The target was a helix-turn-helix transcriptional regulator from Pseudomonadota.

Target sequence, possibly a single domain: MRTRAPSAATVKLLAALLQQPQAYRYGYELMKTTGLESGTLYPILARLLERNFLQAEWRPAREEGRPPRHAYRLTNTGAAYAAEHAAPKSRARPTKQKTRPA

Starting minibinder sequence: ESSKARRKRILRKLLREIREQMQEYARKKAAEGGGPGGGPSEDEREFFDEMKAMKDAAEELLAELEAQ

Predicted complex (target, then binder):
């Protein structure tokens, strides 16, 4: 029971994070990229954080008087999980190696 | 430490951080004289909306773990 299939919304978020797995992303950017509202996005972020699939940083505002920001990035474990569940299905995709060495 | 205990500890730490960041920001704004001309800026509203959403989510997950 260790691995539940992720929800469609979770798959969307994981796919967005896989586009730049080494980059920290902000919540507003992730909402725009995935089309998820905050009421859906943040429960998923929280769950991924507590499972250690995401790591987060608090980034202080660079402009005076503006609030700090919480930025998110896949951990190595999270990237492996995302590749397993949010990557294209590989069952029928051996590639285009239908030539050459044969 | 068990996996469940670690997950609870992570959620409690997240909740503490959210509370601290919201309080620190509110204190800084009060010390700067607030915003006499109006309510919170768009950035401020987004910050508090996002912090509330994450806080609510973390509280729900923590309750789920505690109920198991």
């Amino acid at each position: 029971m260790r691995t539940r299939a992720p929800s469609a919304a979770t798959v969307k978020l994981l796919a967005a994070l896989l586009q730049q797995p080494q980059a920290y992303r902000y919540g507003y950017e992730l909402m725009k990229t995935t089309g998820l509202e905050s009421g859906t996005l943040y429960p998923i972020l929280a769950r991924l954080l507590e499972r250690n699939f995401l790591q987060a940083e608090w980034r202080p505002a660079r402009e005076e008087g503006r609030p700090p920001r919480h930025a998110y990035r896949l951990t190595n474990t999270g990237a492996a999980y995302a590749a397993e569940h949010a990557a294209p299905k590989s069952r029928a995709r051996p590639t285009k190696q239908k030539t050459r060495p044969a | 430490e068990s996996s469940k205990a670690r997950r609870k500890r992570i959620l409690r730490k997240l909740l503490r951080e959210i509370r601290e960041q919201m309080q620190e920001y509110a204190r800084k704004k009060a010390a700067e004289g607030g915003g006499p001309g109006g309510g919170p800026s768009e950035d401020e509203r987004e910050f508090f909306d996002e912090m509330k959403a994450m806080k609510d989510a973390a509280e729900e997950l923590l309750a789920e773990l505690e109920a198991q």

All structures and binding changes described here were predicted by computation, not observed in experiments.

In the first step, the binder substitutions R7Q, E17V and D43N likely disfavored complex formation strongly. R7 in helix 1 and D43 in helix 2 had formed salt bridges with target E50 and R66, which neutral amides could not preserve. V17 gave up contact with target W58, and binder Y25 lost its hydrogen bond to the backbone of target G65. The starting design remained the running best.

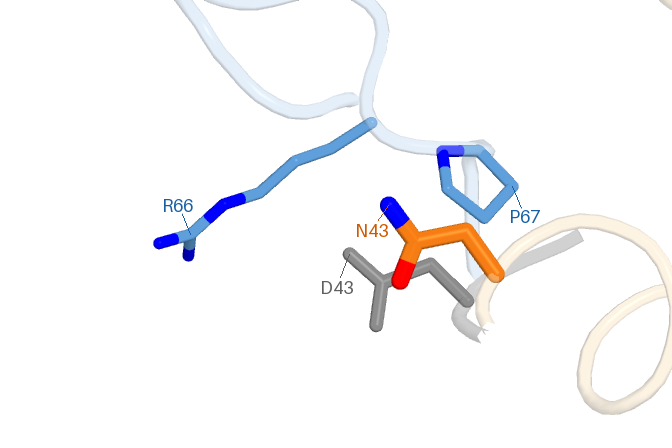
D43N near target R66 and P67, with the old side chain gray, the new one orange and target residues blue. The close-ups each come from a single predicted structure, whose polar contacts are dashed; the text counts only contacts that most of the models share.

Our model suggested that Y25H with E50Q did not appreciably affect recognition of the target. The shorter H25 still touched target P67 but no longer reached G65 or R66, while binder Q50 added a hydrogen bond to target Y42. Loss and gain may have canceled, or both may have been minor. Neither substitution was kept.

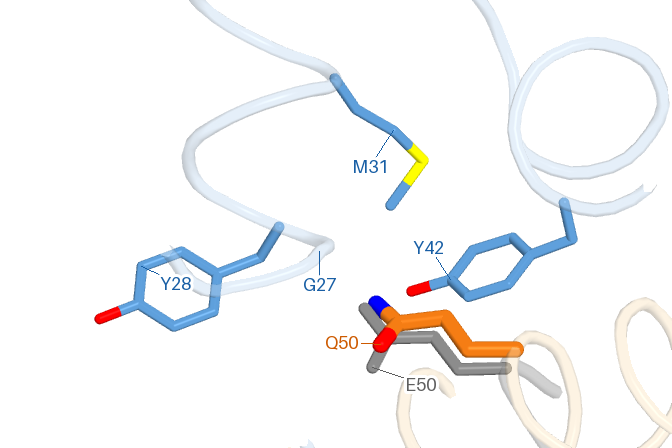
E50Q with target G27, Y28, M31 and Y42.

With E17Y, M51L and A53S, predicted affinity fell sharply. Y17 and S53 retained their respective contacts with target W58 and Y42, but the branched L51 lost the contact that flexible methionine had made with W58. Binder Y25 also withdrew from target G65 and R66. Poorer coverage of the tryptophan may have contributed, and the set was discarded.

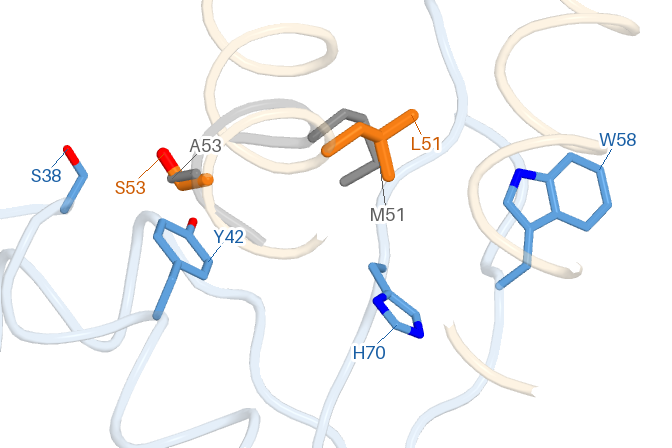
A53S and M51L with target S38, Y42, W58 and H70.

The substitutions I10R, E50Q and M54L likely favored complex formation. In helix 1, I10 had simply rested against target E50, whereas the longer R10 donated a hydrogen bond to its backbone and reached target N52. Binder Q50 hydrogen-bonded to target Y42 and touched M31. L54 gave up target Y72 but stayed against Y42, L45 and A46, a largely nonpolar patch suited to leucine. The credit could not be divided, and all three entered the running best.

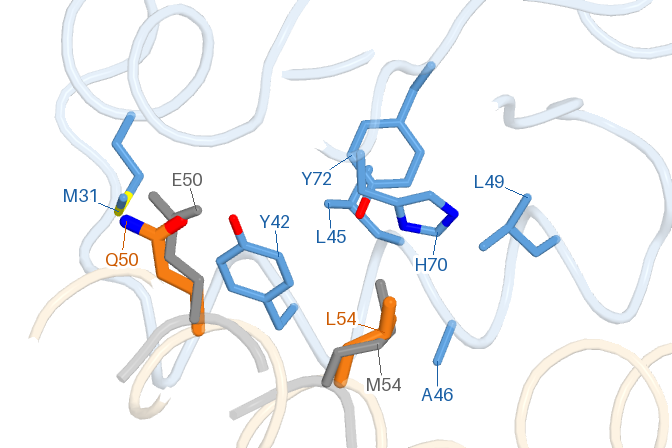
M54L and E50Q with target M31, Y42, L45, A46, L49, H70 and Y72.

Our model suggested that D43E with A53I, both in helix 2, enhanced recognition of the target. Alanine had touched only target Y42, while isoleucine also covered S38, G39 and P43, plausibly burying more of that helix. E43, longer by a methylene, kept the salt bridge to target R66 and also lay against that residue. Binder K29 gained a hydrogen bond to the target G65 backbone, and F47 reached target W58. The pair was carried forward into a new running best.

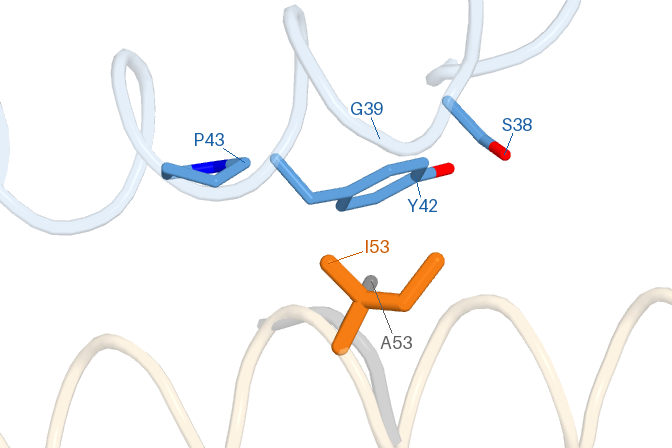
A53I with target S38, G39, Y42 and P43.

On introducing Y25W, E43Y and F47V, affinity for the target probably decreased. W25 stayed beside the target loop spanning G65 to P68 but lost the backbone hydrogen bond. Y43 traded the salt bridge with target R66 for a hydrogen bond to R69, and the small V47 no longer reached target W58 or P68. The new contacts apparently failed to compensate, so the running best stood.

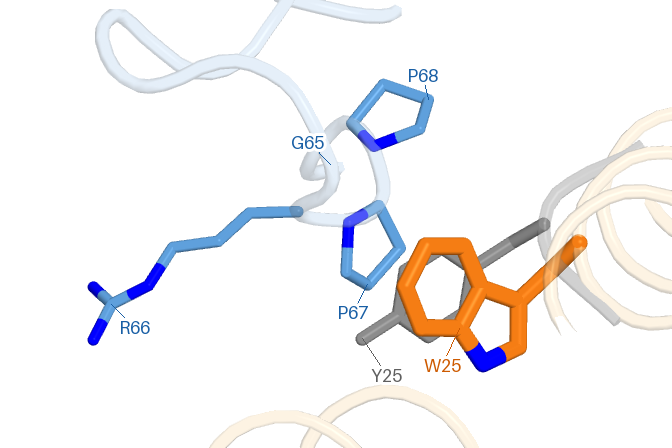
Y25W with target G65, R66, P67 and P68.

R7Q with K28V likely left complex formation essentially unaffected, and neither was retained. Q7 still touched target E50 without the salt bridge, while position 28, previously out of steady contact, only grazed target G65. The ion pair thus seemed dispensable, making R7Q an unlikely sole cause of the first step's decline.

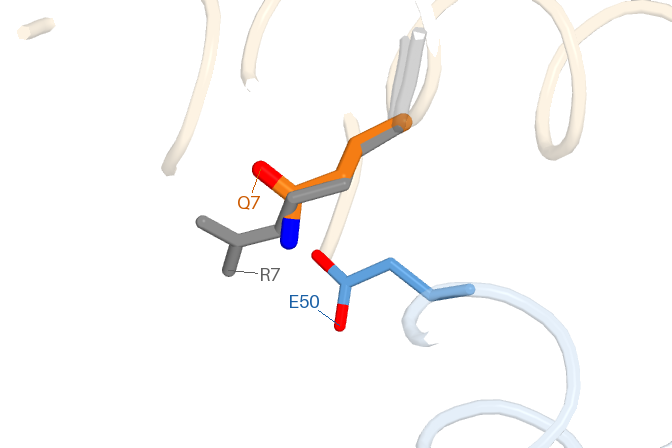
R7Q beside target E50.

Our model suggested that F47L, M51G and L54Q severely hindered recognition of the target. L47 and G51 both lost target W58, and glycine also tends to destabilize helices. Q54 hydrogen-bonded to target Y72 but left A46, placing a polar amide where leucine had been. Binder Y25 lost much of its hold on the target loop as well. The set was rejected, probably for stripping hydrophobic surface from helix 2.

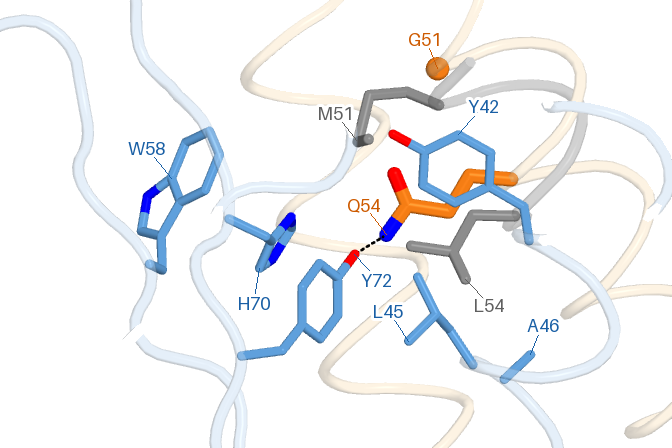
L54Q and M51G with target Y42, L45, A46, W58, H70 and Y72.

With R7Q and G37S, expected affinity stayed about level. The salt bridge to target E50 again disappeared at no evident cost, and position 37, in the binder's connecting loop, made no lasting target contact as either residue. The running best was unchanged.

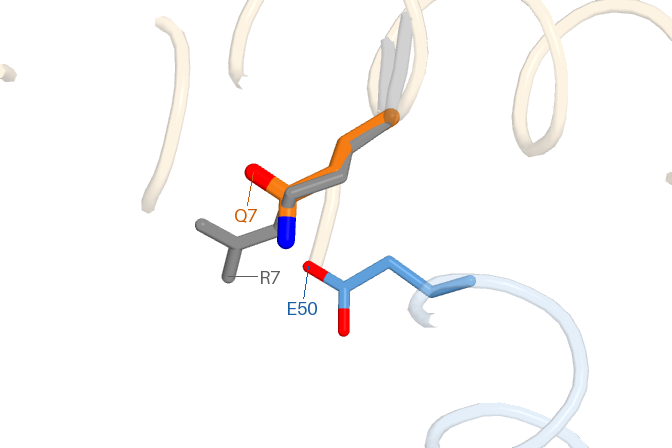
R7Q next to target E50.

E43D, F47Y and L54Q likely disfavored complex formation by a wide margin and were discarded. D43 preserved the salt bridge with target R66 but left P67. Y47, despite adding only a hydroxyl, lost target W58 and P68, and Q54 again lost target A46. Binder Y25 also loosened from the target loop. These conservative-looking changes at 43 and 47, together with a polar residue at 54, apparently spoiled the nonpolar fit.

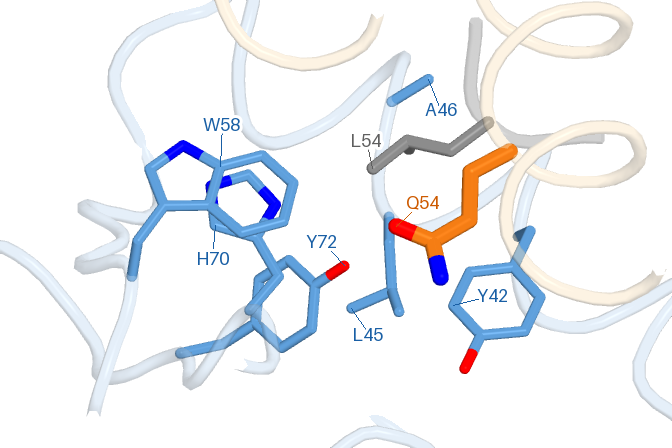
L54Q with target Y42, L45, A46, W58, H70 and Y72.

Our model suggested that E43I, F47I and I53E hindered recognition of the target. I43 could not pair with the charge of target R66, and I47 lost target W58 and P68. E53 formed hydrogen bonds to target S38 and the G39 backbone but left P43. Binder Y25 and K29 both released the target G65 backbone. The added polar contacts seemingly did not repay these losses, and none of the substitutions was kept.

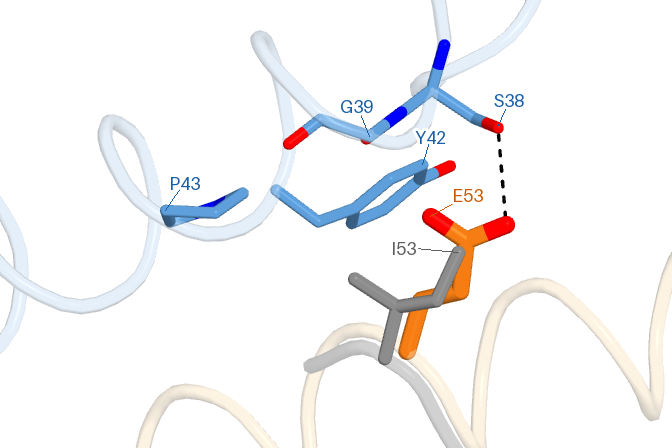
I53E with target S38, G39, Y42 and P43.

After R7Q, Y25H and E44S, affinity probably stayed much the same. Q7 lacked the salt bridge as before, and S44, replacing a residue with no stable contact, only brushed target G65 and P67. H25 lost the hydrogen bond to target G65 yet still lay along R66, P67 and P68, hinting that the ring mattered more than the hydroxyl. The running best stood.

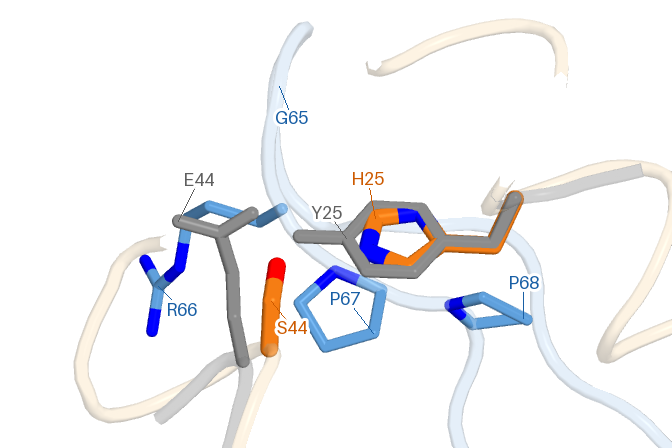
Y25H and E44S with target G65, R66, P67 and P68.

E17M, I53V and E64K likely had little effect on complex formation and were not adopted. M17 touched target W58 as glutamate had, and binder position 64 lost only a glancing contact with target R47. V53 relinquished target S38 and G39 but held Y42 and P43, suggesting that those two rings were the more useful partners.

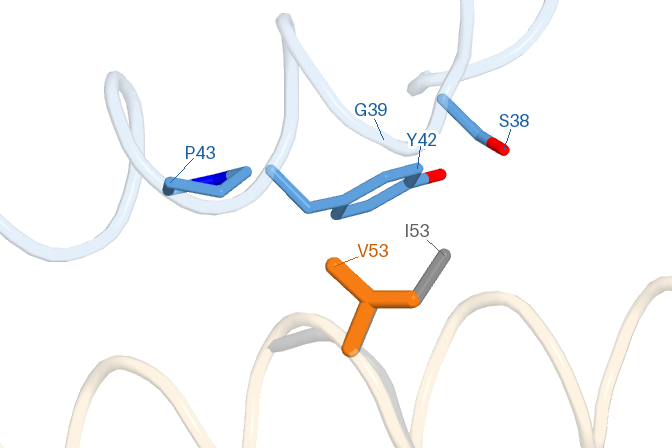
I53V with target S38, G39, Y42 and P43.

Our model suggested that Q21A, Y25H and Q50P impaired recognition of the target. A21 kept target W58 but fell short of P68, H25 retained only target P67, and binder K29 lost its bond to target G65. P50 could not hydrogen-bond to target Y42, and proline may have distorted helix 2. Since Y25H had been tolerated in other combinations, the other two substitutions were likelier causes. All were dropped.

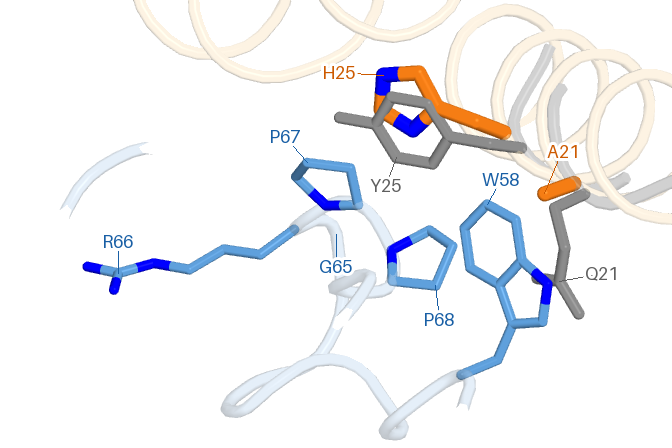
Y25H and Q21A with target W58, G65, R66, P67 and P68.

With L14I, E17D and Y25F, predicted affinity hardly moved. I14 preserved the contact with target L49, while the shorter D17 only skimmed target W58. F25 maintained contact with target R66, P67 and P68 without bonding to G65, further evidence that the hydroxyl was expendable. The running best was retained.

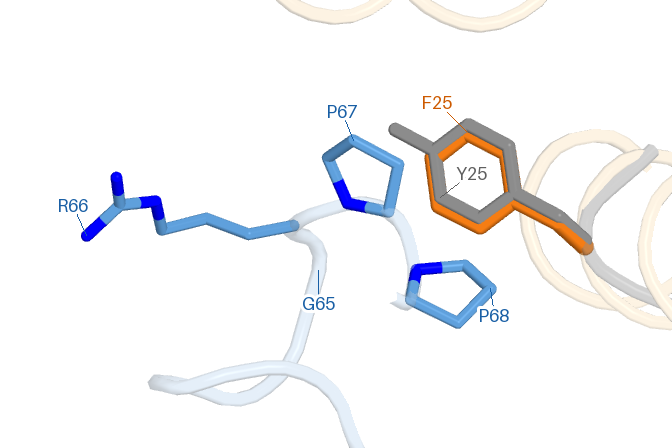
Y25F with target G65, R66, P67 and P68.

R7K, R10K and Q21L likely disfavored complex formation greatly and were rejected. The variant could not be placed reliably on the target, so its contacts offered no explanation. Previously, R7 had paired with target E50, R10 had bonded to that residue's backbone, and Q21 had touched target W58 and P68. Because position 7 tolerated glutamine, suspicion fell mainly on positions 10 and 21.

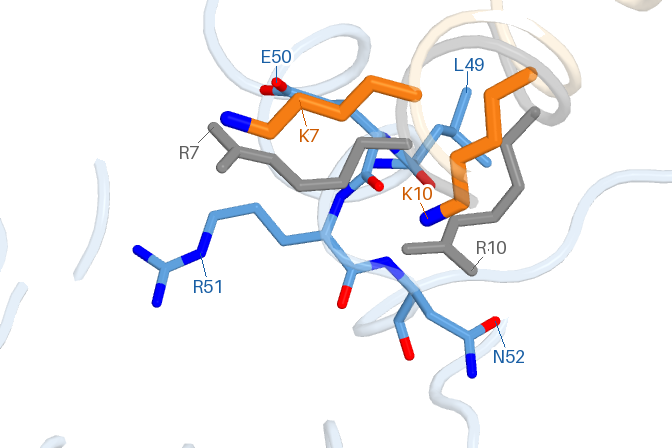
R10K and R7K, with the variant laid onto the earlier design's pose, near target L49, E50, R51 and N52.

Our model suggested that R7Q with I18T did not noticeably affect recognition of the target. Beyond the familiar loss of the salt bridge, T18 settled against target W58, which isoleucine had only brushed, while binder E17 moved off it. One contact seemingly replaced another, and the running best stood.

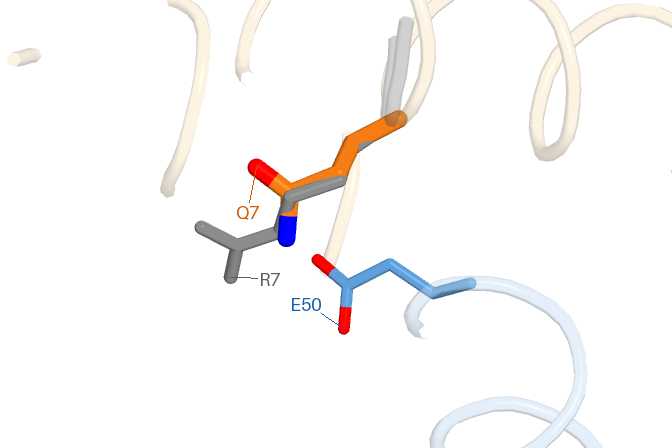
R7Q alongside target E50.

With E17Y, I18F and Y25V, expected affinity dropped steeply. Y17 added a hydrogen bond to target W58, but F18 found no steady partner. V25 all but lost the target loop, which also slipped from binder Q21 and K29. Removing the ring at 25 was a plausible cause, although E17Y had appeared in an earlier steep decline too. The set was discarded.

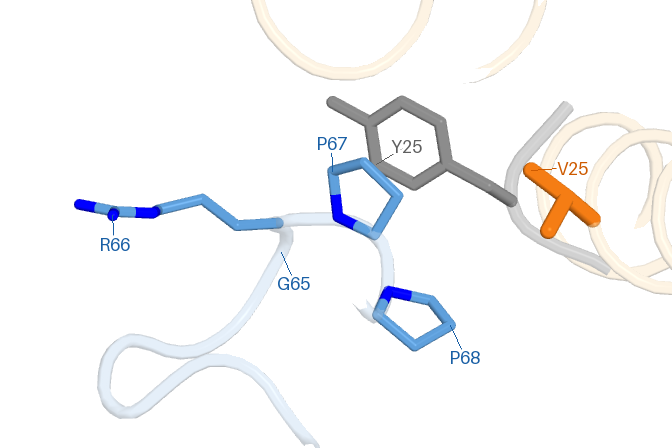
Y25V with target G65, R66, P67 and P68.

The best design overall came from the fifth step. It carried I10R, D43E, E50Q, A53I and M54L and was predicted to bind better than the start, with a confidently modeled interface.

Final sequence: ESSKARRKRRLRKLLREIREQMQEYARKKAAEGGGPGGGPSEEEREFFDQMKILKDAAEELLAELEAQ

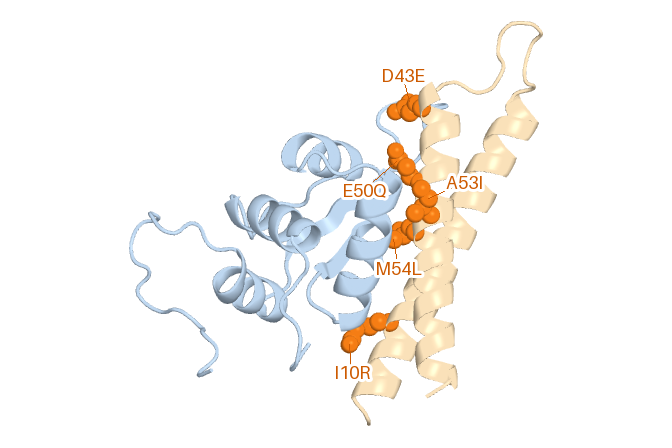
The whole final complex, with the target pale blue, the binder pale orange and side chains that differ from the start shown as orange spheres.

Although no substitution was tested alone, the predictions favored a hydrophobic face on binder helix 2. F47 and M51 covered target W58, isoleucine or valine at 53 met target Y42 and P43, and L54 met target Y42 and A46, with A57 and L61 continuing along that target helix. Around this face they favored R10 for the backbone of target E50, Q50 for target Y42, and Q21 for target W58 and P68. The target loop from G65 to P68 was best served by an acidic residue at 43, preferably glutamate, and a ring at 25 (tyrosine, phenylalanine or histidine).

The salt bridge from binder position 7 and the hydroxyl at 25 appeared optional. The predictions disfavored combinations that replaced F47 or M51, removed the charge at 43, made 53 or 54 polar, put proline at 50, or put valine or tryptophan at 25. New hydrogen bonds did not rescue designs that gave up the nonpolar fit.